# Reading the interface of a minibinder against a Rhizobium protein

The target is a twin-arginine translocation signal domain-containing protein from Rhizobium.

Target sequence: MERRTFLKGAVIAGATPAAAWAPPRSHGLTTLFSDYEHAIELHNDAWEAVGDLADSEAMRAAPSVRIQVGRRIIGKDEAGNDVFQPIYAYGQEEIEEYERTTHGVKMLFAKHEDGKARVDGWFTRSVSEKVGRLNAVKAEAQRVENACGYTAAVEKAKGASTRVRDIEQAILDFVPRTLEDAARKARWIVAELQGNRALMLDRDDIALVALAAIGRAIG

Starting binder sequence: MYVTVELTREQKREILDDPRGASEFLPRLDPSYIPVRDDPDAFRRFERAVLRSRGRGTFRGRFEVAA

The predicted pose of the binder on its target:
Amino acid sequence: MERRTFLKGAVIAGATPAAAWAPPRSHGLTTLFSDYEHAIELHNDAWEAVGDLADSEAMRAAPSVRIQVGRRIIGKDEAGNDVFQPIYAYGQEEIEEYERTTHGVKMLFAKHEDGKARVDGWFTRSVSEKVGRLNAVKAEAQRVENACGYTAAVEKAKGASTRVRDIEQAILDFVPRTLEDAARKARWIVAELQGNRALMLDRDDIALVALAAIGRAIG
Amino acid sequence: MYVTVELTREQKREILDDPRGASEFLPRLDPSYIPVRDDPDAFRRFERAVLRSRGRGTFRGRFEVAA
């Protein structure tokens, strides 16, 4: 019975005359919960700052990191004119996918190995040129992001998120010594699962941890 | 027209780890999200909404896209 209220230290210190010292149960978990709420607040503030910068005039004027690789007809206007929609590529994979269509058409008309080699050469160069254009747009967007402080804000916000995740792990690793602390931990886990606030916890894992905490609480 | 975007916790975390990379991400998740990606105003609203959610849970948002 007393084994359930003792930490693993009780197993380690079993037959010894001096009880193993353990932190006060409510102080340890209470401190972790307090640190968690503060870390969550900083995390929220940091990501709000990132969002504010993302909406800034500088960031809105920055180029979208994409290139136009073509256009398609999507219909006609009331006057009967073709209405075009641009086709964008946001990365090398999409550039290659777009160029592969033209590559296939050119291959249909390439009758000899020399012609096929020329079409393959064209494909490689066309992709390379478009990737170069995309990288130039990316570099300009990065310059704006750096200049307006967006890059620094993202790094700060990622650090704040890491702090939250570290405290979550510390709470999950906390071994309750009392039914009260076990119940507090279990309620925290359930509340975070229901609130979708936990950064590192997933549904499969958190269910097992919650059941384990409840099991320890009732013995 | 309106598009509803739903992200798992992991997908949302990936966007928060690299917010500017979300444009490559959305079409792989669901092709129905392409109109949100390709409309610059809708995409900025999507990015802002994800950033404002900043919590650990899933994300669900509805975005008006120019027809």

Every structure and every effect on binding described here is a computer prediction, not a measurement.

## The binder's loop and helix 3

Q: The starting binder is the reference until a design improves on it. What does Arg45Glu/Arg56Thr/Thr58Arg do? Binder Arg56 forms a backbone-to-backbone hydrogen bond with target Asn196, while Arg45 and Thr58 have no lasting partners.

A: The design is a far poorer predicted binder. It cannot be placed reliably on the target, and the blame cannot be assigned to any one mutation.

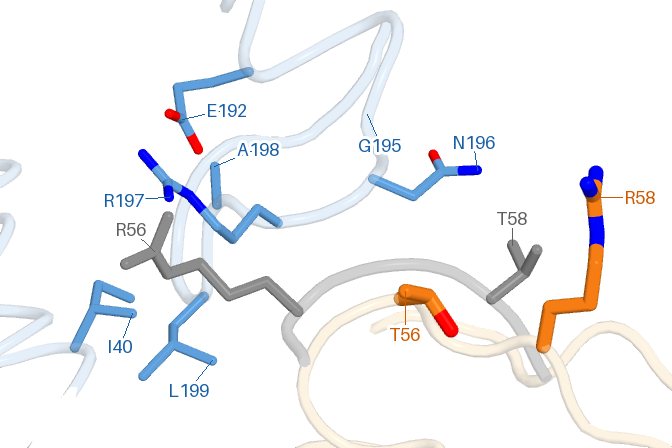
Arg56Thr/Thr58Arg overlaid on the reference pose near target Asn196 and Arg197, with old side chains gray, new ones orange and target residues blue. These views use one predicted model apiece and draw its polar contacts as dashes; a bond that most other predictions lack is treated as absent in the text.

Q: How does Asp38Val/Arg54Tyr fare? In helix 3, binder Asp38 hydrogen-bonds to target Tyr90 and, through its backbone, to Arg66. In the loop, binder Arg54 rests against target Asn44.

A: It underperforms badly in silico, with no dependable binding position. Valine cannot make a side-chain hydrogen bond, though the new ring at 54 could equally be responsible.

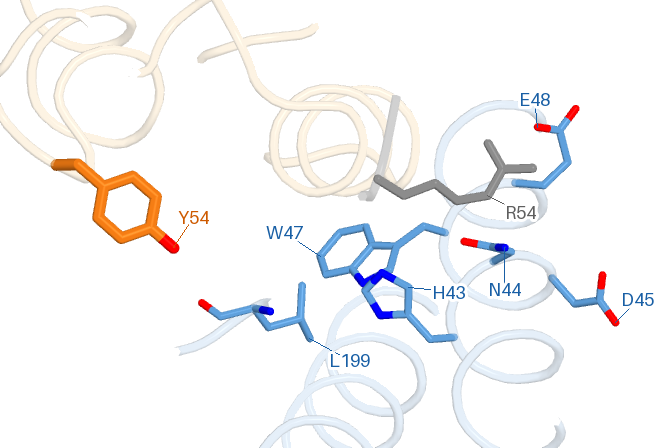
Arg54Tyr overlaid on the reference pose near target His43, Asn44 and Trp47.

Q: What about Arg37Tyr? Binder Arg37, in helix 3, forms a salt bridge with target Glu94, lies against target Tyr90 and hydrogen-bonds to that tyrosine through its own backbone.

A: This is a poorer predicted binder, and its placement is uncertain. Tyrosine has no positive charge to pair with Glu94, a likely cause.

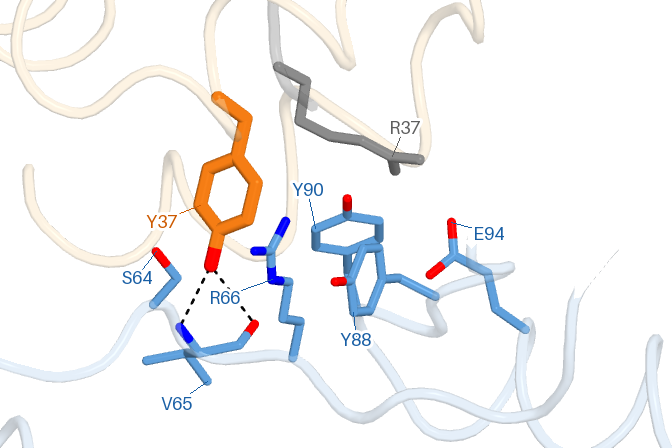
Arg37Tyr beside target Arg66, Tyr90 and Glu94.

Q: Asp38Asn removes the charge from the binder residue that bonds to target Arg66 and Tyr90. Does that matter?

A: The design roughly matches the reference in silico and is not kept. Asn38 still hydrogen-bonds to Tyr90 and now leans on it. The Arg66 bond disappears, as do binder Ser23's contact and binder Arg37's backbone bond with Tyr90. Charge at 38 appears dispensable.

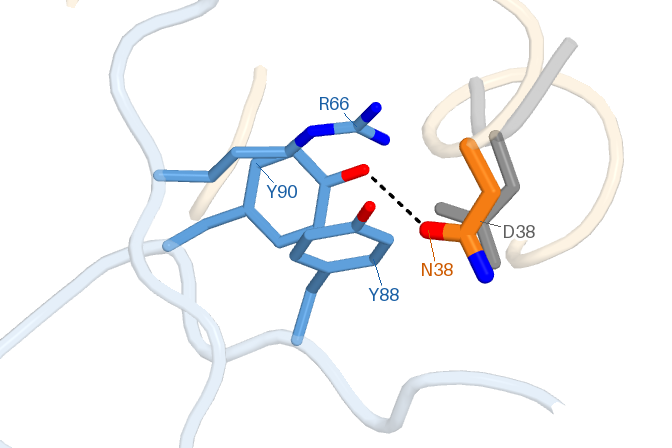
Asp38Asn with target Arg66, Tyr88 and Tyr90.

Q: Arg37Met offers target Tyr90 and Glu94 a side chain that is long and flexible, like arginine, but neutral. What follows?

A: Predicted binding is far poorer, and no trustworthy complex emerges. Methionine mimics arginine's hydrocarbon stem, so the stem alone seems insufficient.

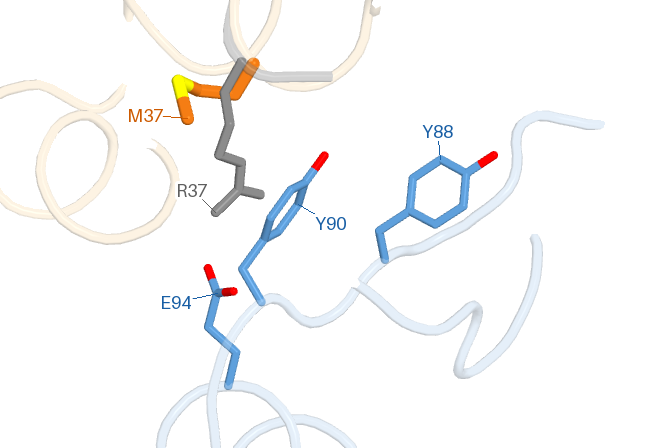
Arg37Met overlaid on the reference pose near target Tyr88, Tyr90 and Glu94.

Q: And Arg37Phe, which puts a nonpolar ring where arginine meets target Tyr90 and Glu94?

A: In silico it underperforms by a wide margin, without a clear docking position. Tyrosine, methionine and phenylalanine all lack the positive charge, which suggests that the salt bridge matters.

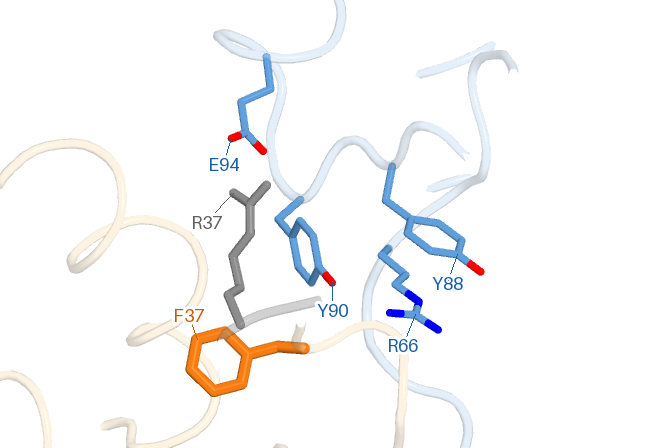
Arg37Phe overlaid on the reference pose near target Arg66, Tyr90 and Glu94.

## Helix 2

Q: What comes of Arg20Val/Arg56Leu? Binder Arg20, in helix 2, pairs with target Glu145 and lies against Tyr150. Binder Arg56 has its backbone bond to target Asn196.

A: The result is a much poorer predicted binder whose position is unresolved. Valine has neither the reach nor the charge for Glu145, but the loop mutation may also contribute.

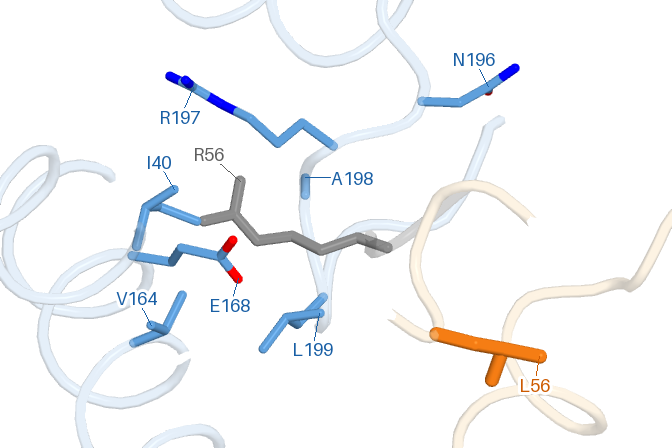
Arg56Leu overlaid on the reference pose near target Asn196, Arg197 and Leu199.

Q: Ser23Ala removes a hydroxyl from a helix 2 residue that sits against target Tyr90. What is the effect?

A: The design outperforms the reference in silico and takes its place. Ala23 keeps the Tyr90 contact, while binder Arg20 loses some packing against target Glu145. A methyl group may suit the ring better, and alanine generally favors helices, but no new contact explains the gain.

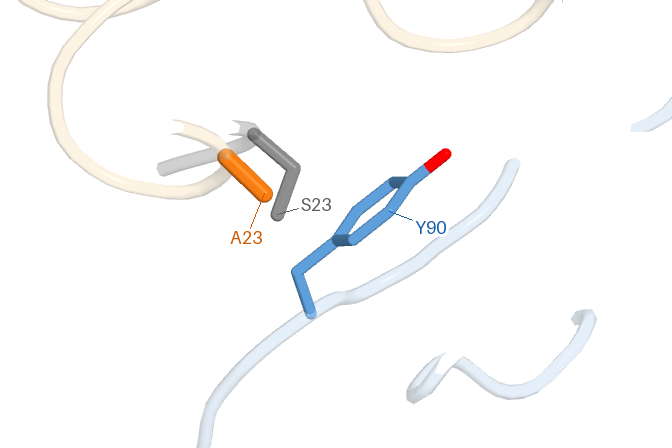
Ser23Ala against target Tyr90.

## Helix 4 and the adjoining loop

Q: With Ala23 in place, what does Arg48Glu do? Binder Arg48, in helix 4, forms salt bridges with target Glu48, Asp52 and Asp55 and covers Gly51.

A: It gives a far poorer predicted binder that cannot be docked with confidence. The target's cluster of acids probably repels the new carboxylate.

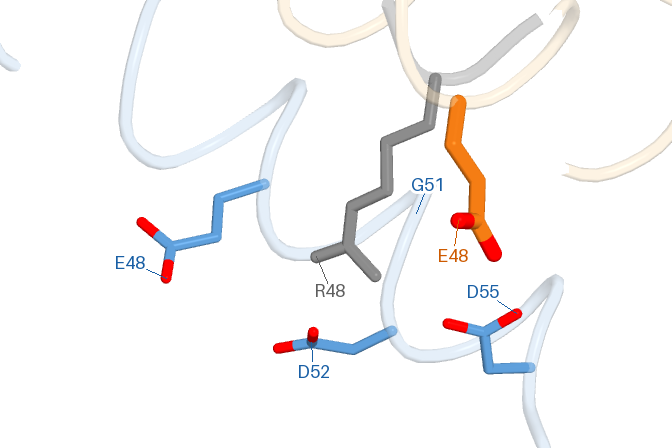
Arg48Glu near target Glu48, Asp52 and Asp55.

Q: How does Tyr33Leu/Asp41Glu/Arg54Ala compare? Binder Tyr33 has no regular partner, and Asp41 only grazes target Arg60. In this reference, binder Arg54 hydrogen-bonds to target Asn44 and touches Arg197.

A: It is a better predicted binder, and all three mutations join the reference. Leu33 and Glu41 make no persistent contact. Ala54 nestles against target His43 and Trp47, with a backbone hydrogen bond to His43. Binder Leu16, Arg20 and Arg48 gain packing against target Trp47, Glu145 and Asp55 respectively, although Arg48 loses its bridge to target Glu48. A small residue at 54 may let the loop sit closer, but no design isolates it.

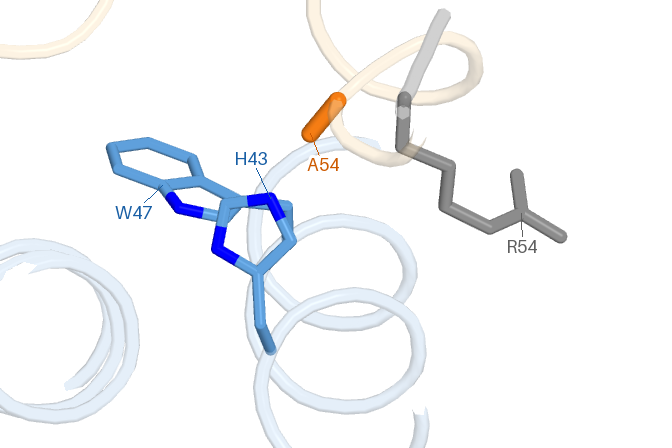
Arg54Ala by target His43 and Trp47, with the old binder overlaid on the new pose.

Q: What happens with Pro19Phe/Gly57His? Binder Pro19, in helix 2, touches target Trp47 and Val154, and the loop's Gly57 shares a backbone hydrogen bond with target Asn196.

A: The design underperforms severely in silico and has no reliable pose. Proline and glycine both shape the backbone in unusual ways, so either bulky replacement could distort it or crowd the target.

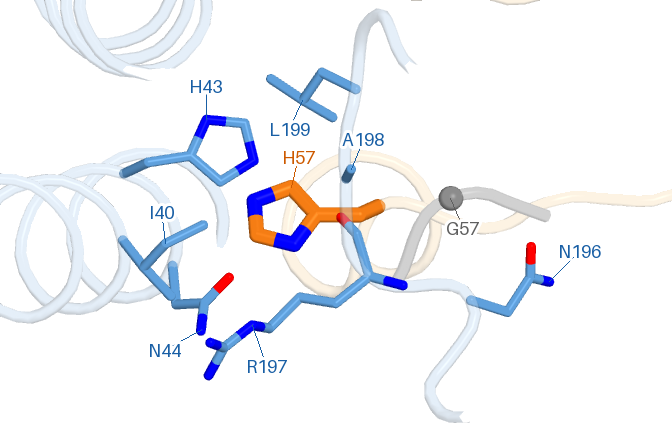
Gly57His among target His43, Asn44 and Asn196.

## Across the helices and loop

Q: Where does Arg13Tyr/Ala23Leu land? Binder Arg13, in helix 1, pairs with target Asp202 but lies near the like charge of Arg165. Binder Ala23 contacts target Tyr90.

A: It is a far poorer predicted binder. Tyr13 rests on target Leu199 and hydrogen-bonds to its backbone, and binder Glu47 reaches target Ala54, but Leu23 loses Tyr90. Leucine may be too large for a spot that accepts serine and alanine, though the mutation at 13 could share the blame.

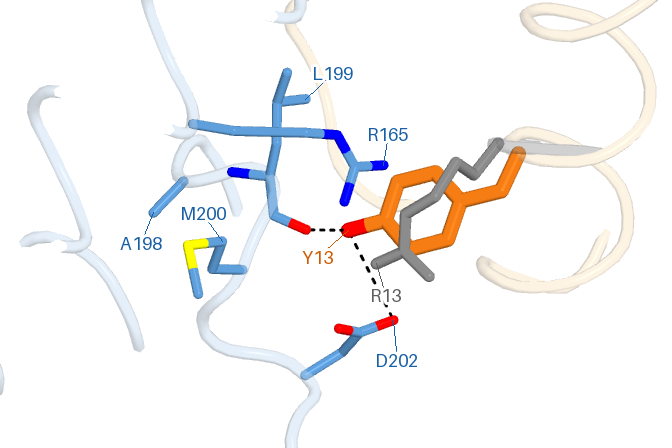
Arg13Tyr near target Arg165, Leu199 and Asp202.

Q: What of Glu10Leu/Arg48Ser? Binder Glu10, in helix 1, has no stable target contact, while Arg48 bridges to target Asp52 and Asp55.

A: This design outperforms the reference in silico, and both mutations are carried forward. Ser48 hydrogen-bonds to Asp55, and Leu10 finds no partner. Binder Arg52 gains a bond to the backbone of target Gly51, and binder Arg20 reaches target Met59. Binder Arg13 trades its bridge to target Asp202 for packing against Arg165, and binder Pro19 leaves target Trp47. A neutral hydrogen-bond donor apparently suffices at 48, perhaps because Arg52 also serves the acidic patch, but the credit belongs to the pair.

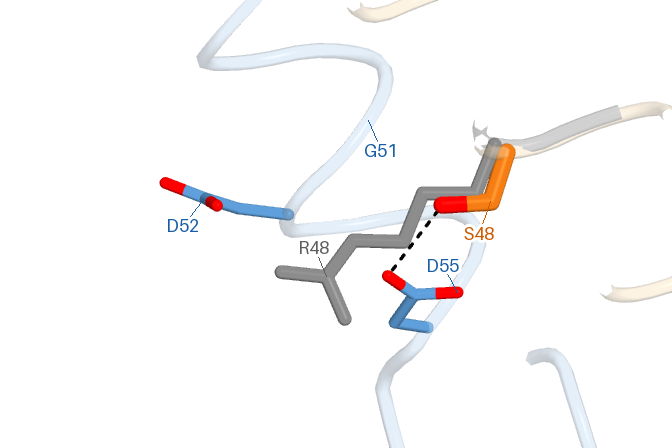
Arg48Ser with target Gly51, Asp52 and Asp55.

Q: How does Arg20Gln/Arg28Ser/Arg37Pro perform? Binder Arg20 bridges to target Glu145 and touches Met59 and Tyr150. Binder Arg28 has no consistent partner, and Arg37 holds target Tyr90 and Glu94.

A: Predicted binding is much poorer, and the complex is poorly defined. Both salt bridges become impossible, and proline may disturb helix 3. Any of these could be the cause.

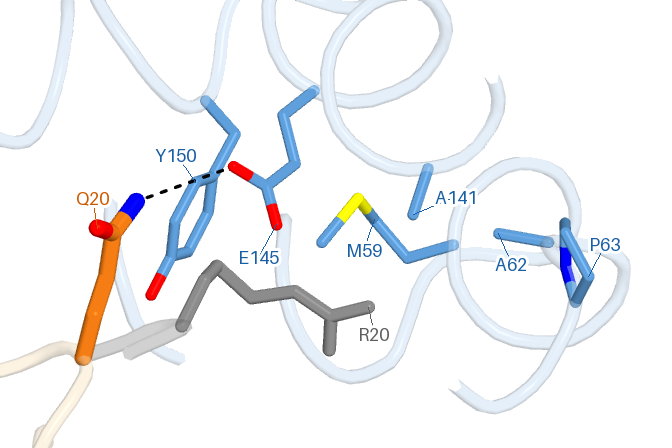
Arg20Gln near target Met59, Glu145 and Tyr150.

Q: What does Arg44Tyr/Gly55Leu bring? Binder Arg44, in helix 4, pairs with target Asp55 while lying against the like-charged Arg60. The loop's Gly55 just brushes target His43, Asn44, Asn196 and Arg197.

A: The design underperforms heavily in silico, and the binder shifts. Tyr44 meets target Met59 and Ala62 and hydrogen-bonds to Glu145, while Leu55 lies on target Trp47 and Glu48. Binder Arg9 changes partners, and Asp17 loses its backbone bond to target Lys158. The new contacts seem not to compensate for the displacement.

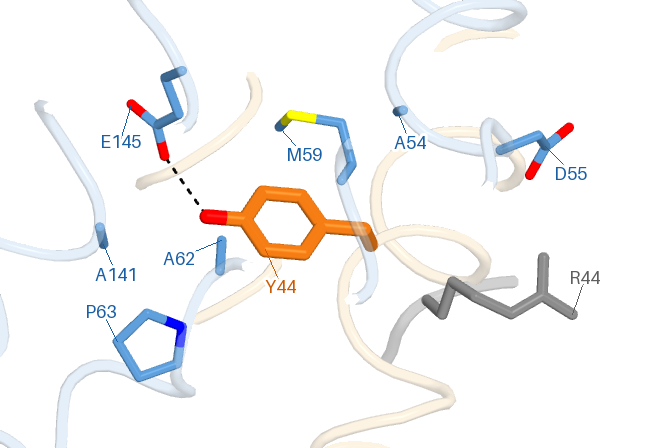
Arg44Tyr among target Asp55, Met59, Ala62 and Glu145.

Q: What does Gly55Leu do alone, at that lightly touching loop position?

A: It makes a far poorer predicted binder, with no convincing placement, so it could by itself account for the previous result. The loop probably needs glycine's small size or backbone freedom here.

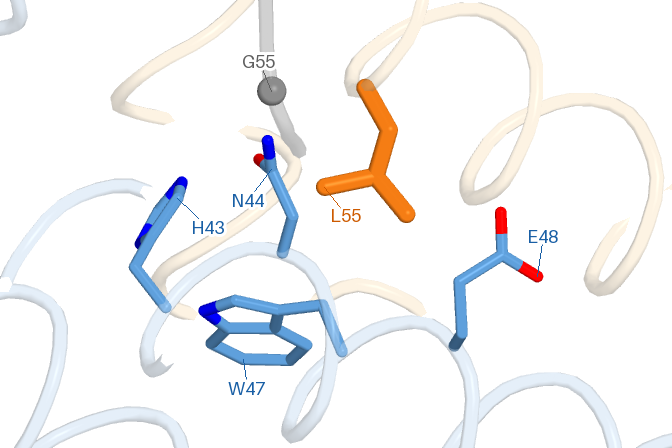
Gly55Leu near target His43, Asn44, Trp47 and Glu48.

## The whole interface

The best design carries Glu10Leu/Ser23Ala/Tyr33Leu/Asp41Glu/Arg48Ser/Arg54Ala. It is a far better predicted binder than the start, and its interface is modelled with confidence.

Final binder sequence: MYVTVELTRLQKREILDDPRGAAEFLPRLDPSLIPVRDDPEAFRRFESAVLRSAGRGTFRGRFEVAA

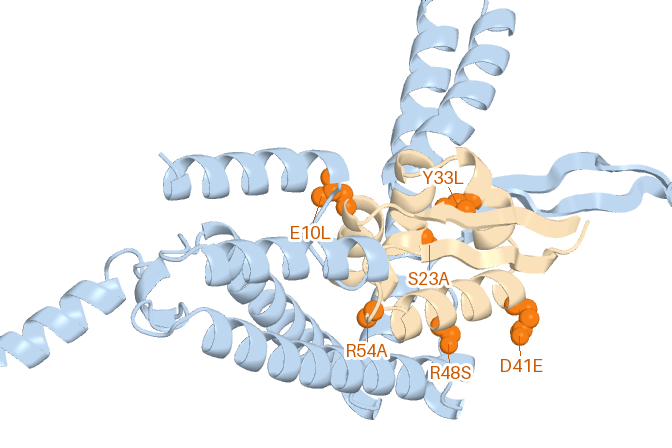
The final complex, with the target pale blue, the binder pale orange and side chains that differ from the start as orange spheres.

The predictions favor arginines opposite the target's acids. The strongest evidence is for binder Arg37 at target Glu94. Binder Arg20 pairs with target Glu145, and binder Arg44 and Arg52 serve the patch of target Glu48, Asp52 and Asp55, though none of these three arginines is tested alone.

They also favor small side chains at close approaches: alanine at binder position 23 against target Tyr90, glycine at 55 and, as parts of combined mutations, serine at 48 and alanine at 54. Binder position 38 accepts aspartate or asparagine, both of which hydrogen-bond to Tyr90. In the final model, binder Leu16 and Leu51 cover target Trp47, and the loop's backbone bonds to target Asn196.

The changes they disfavor are an acid at binder position 48, a hydrophobic or aromatic replacement for Arg37, and bulk at 55. Larger residues at 19, 23 and 57 are also suspect, although they appear only alongside other mutations.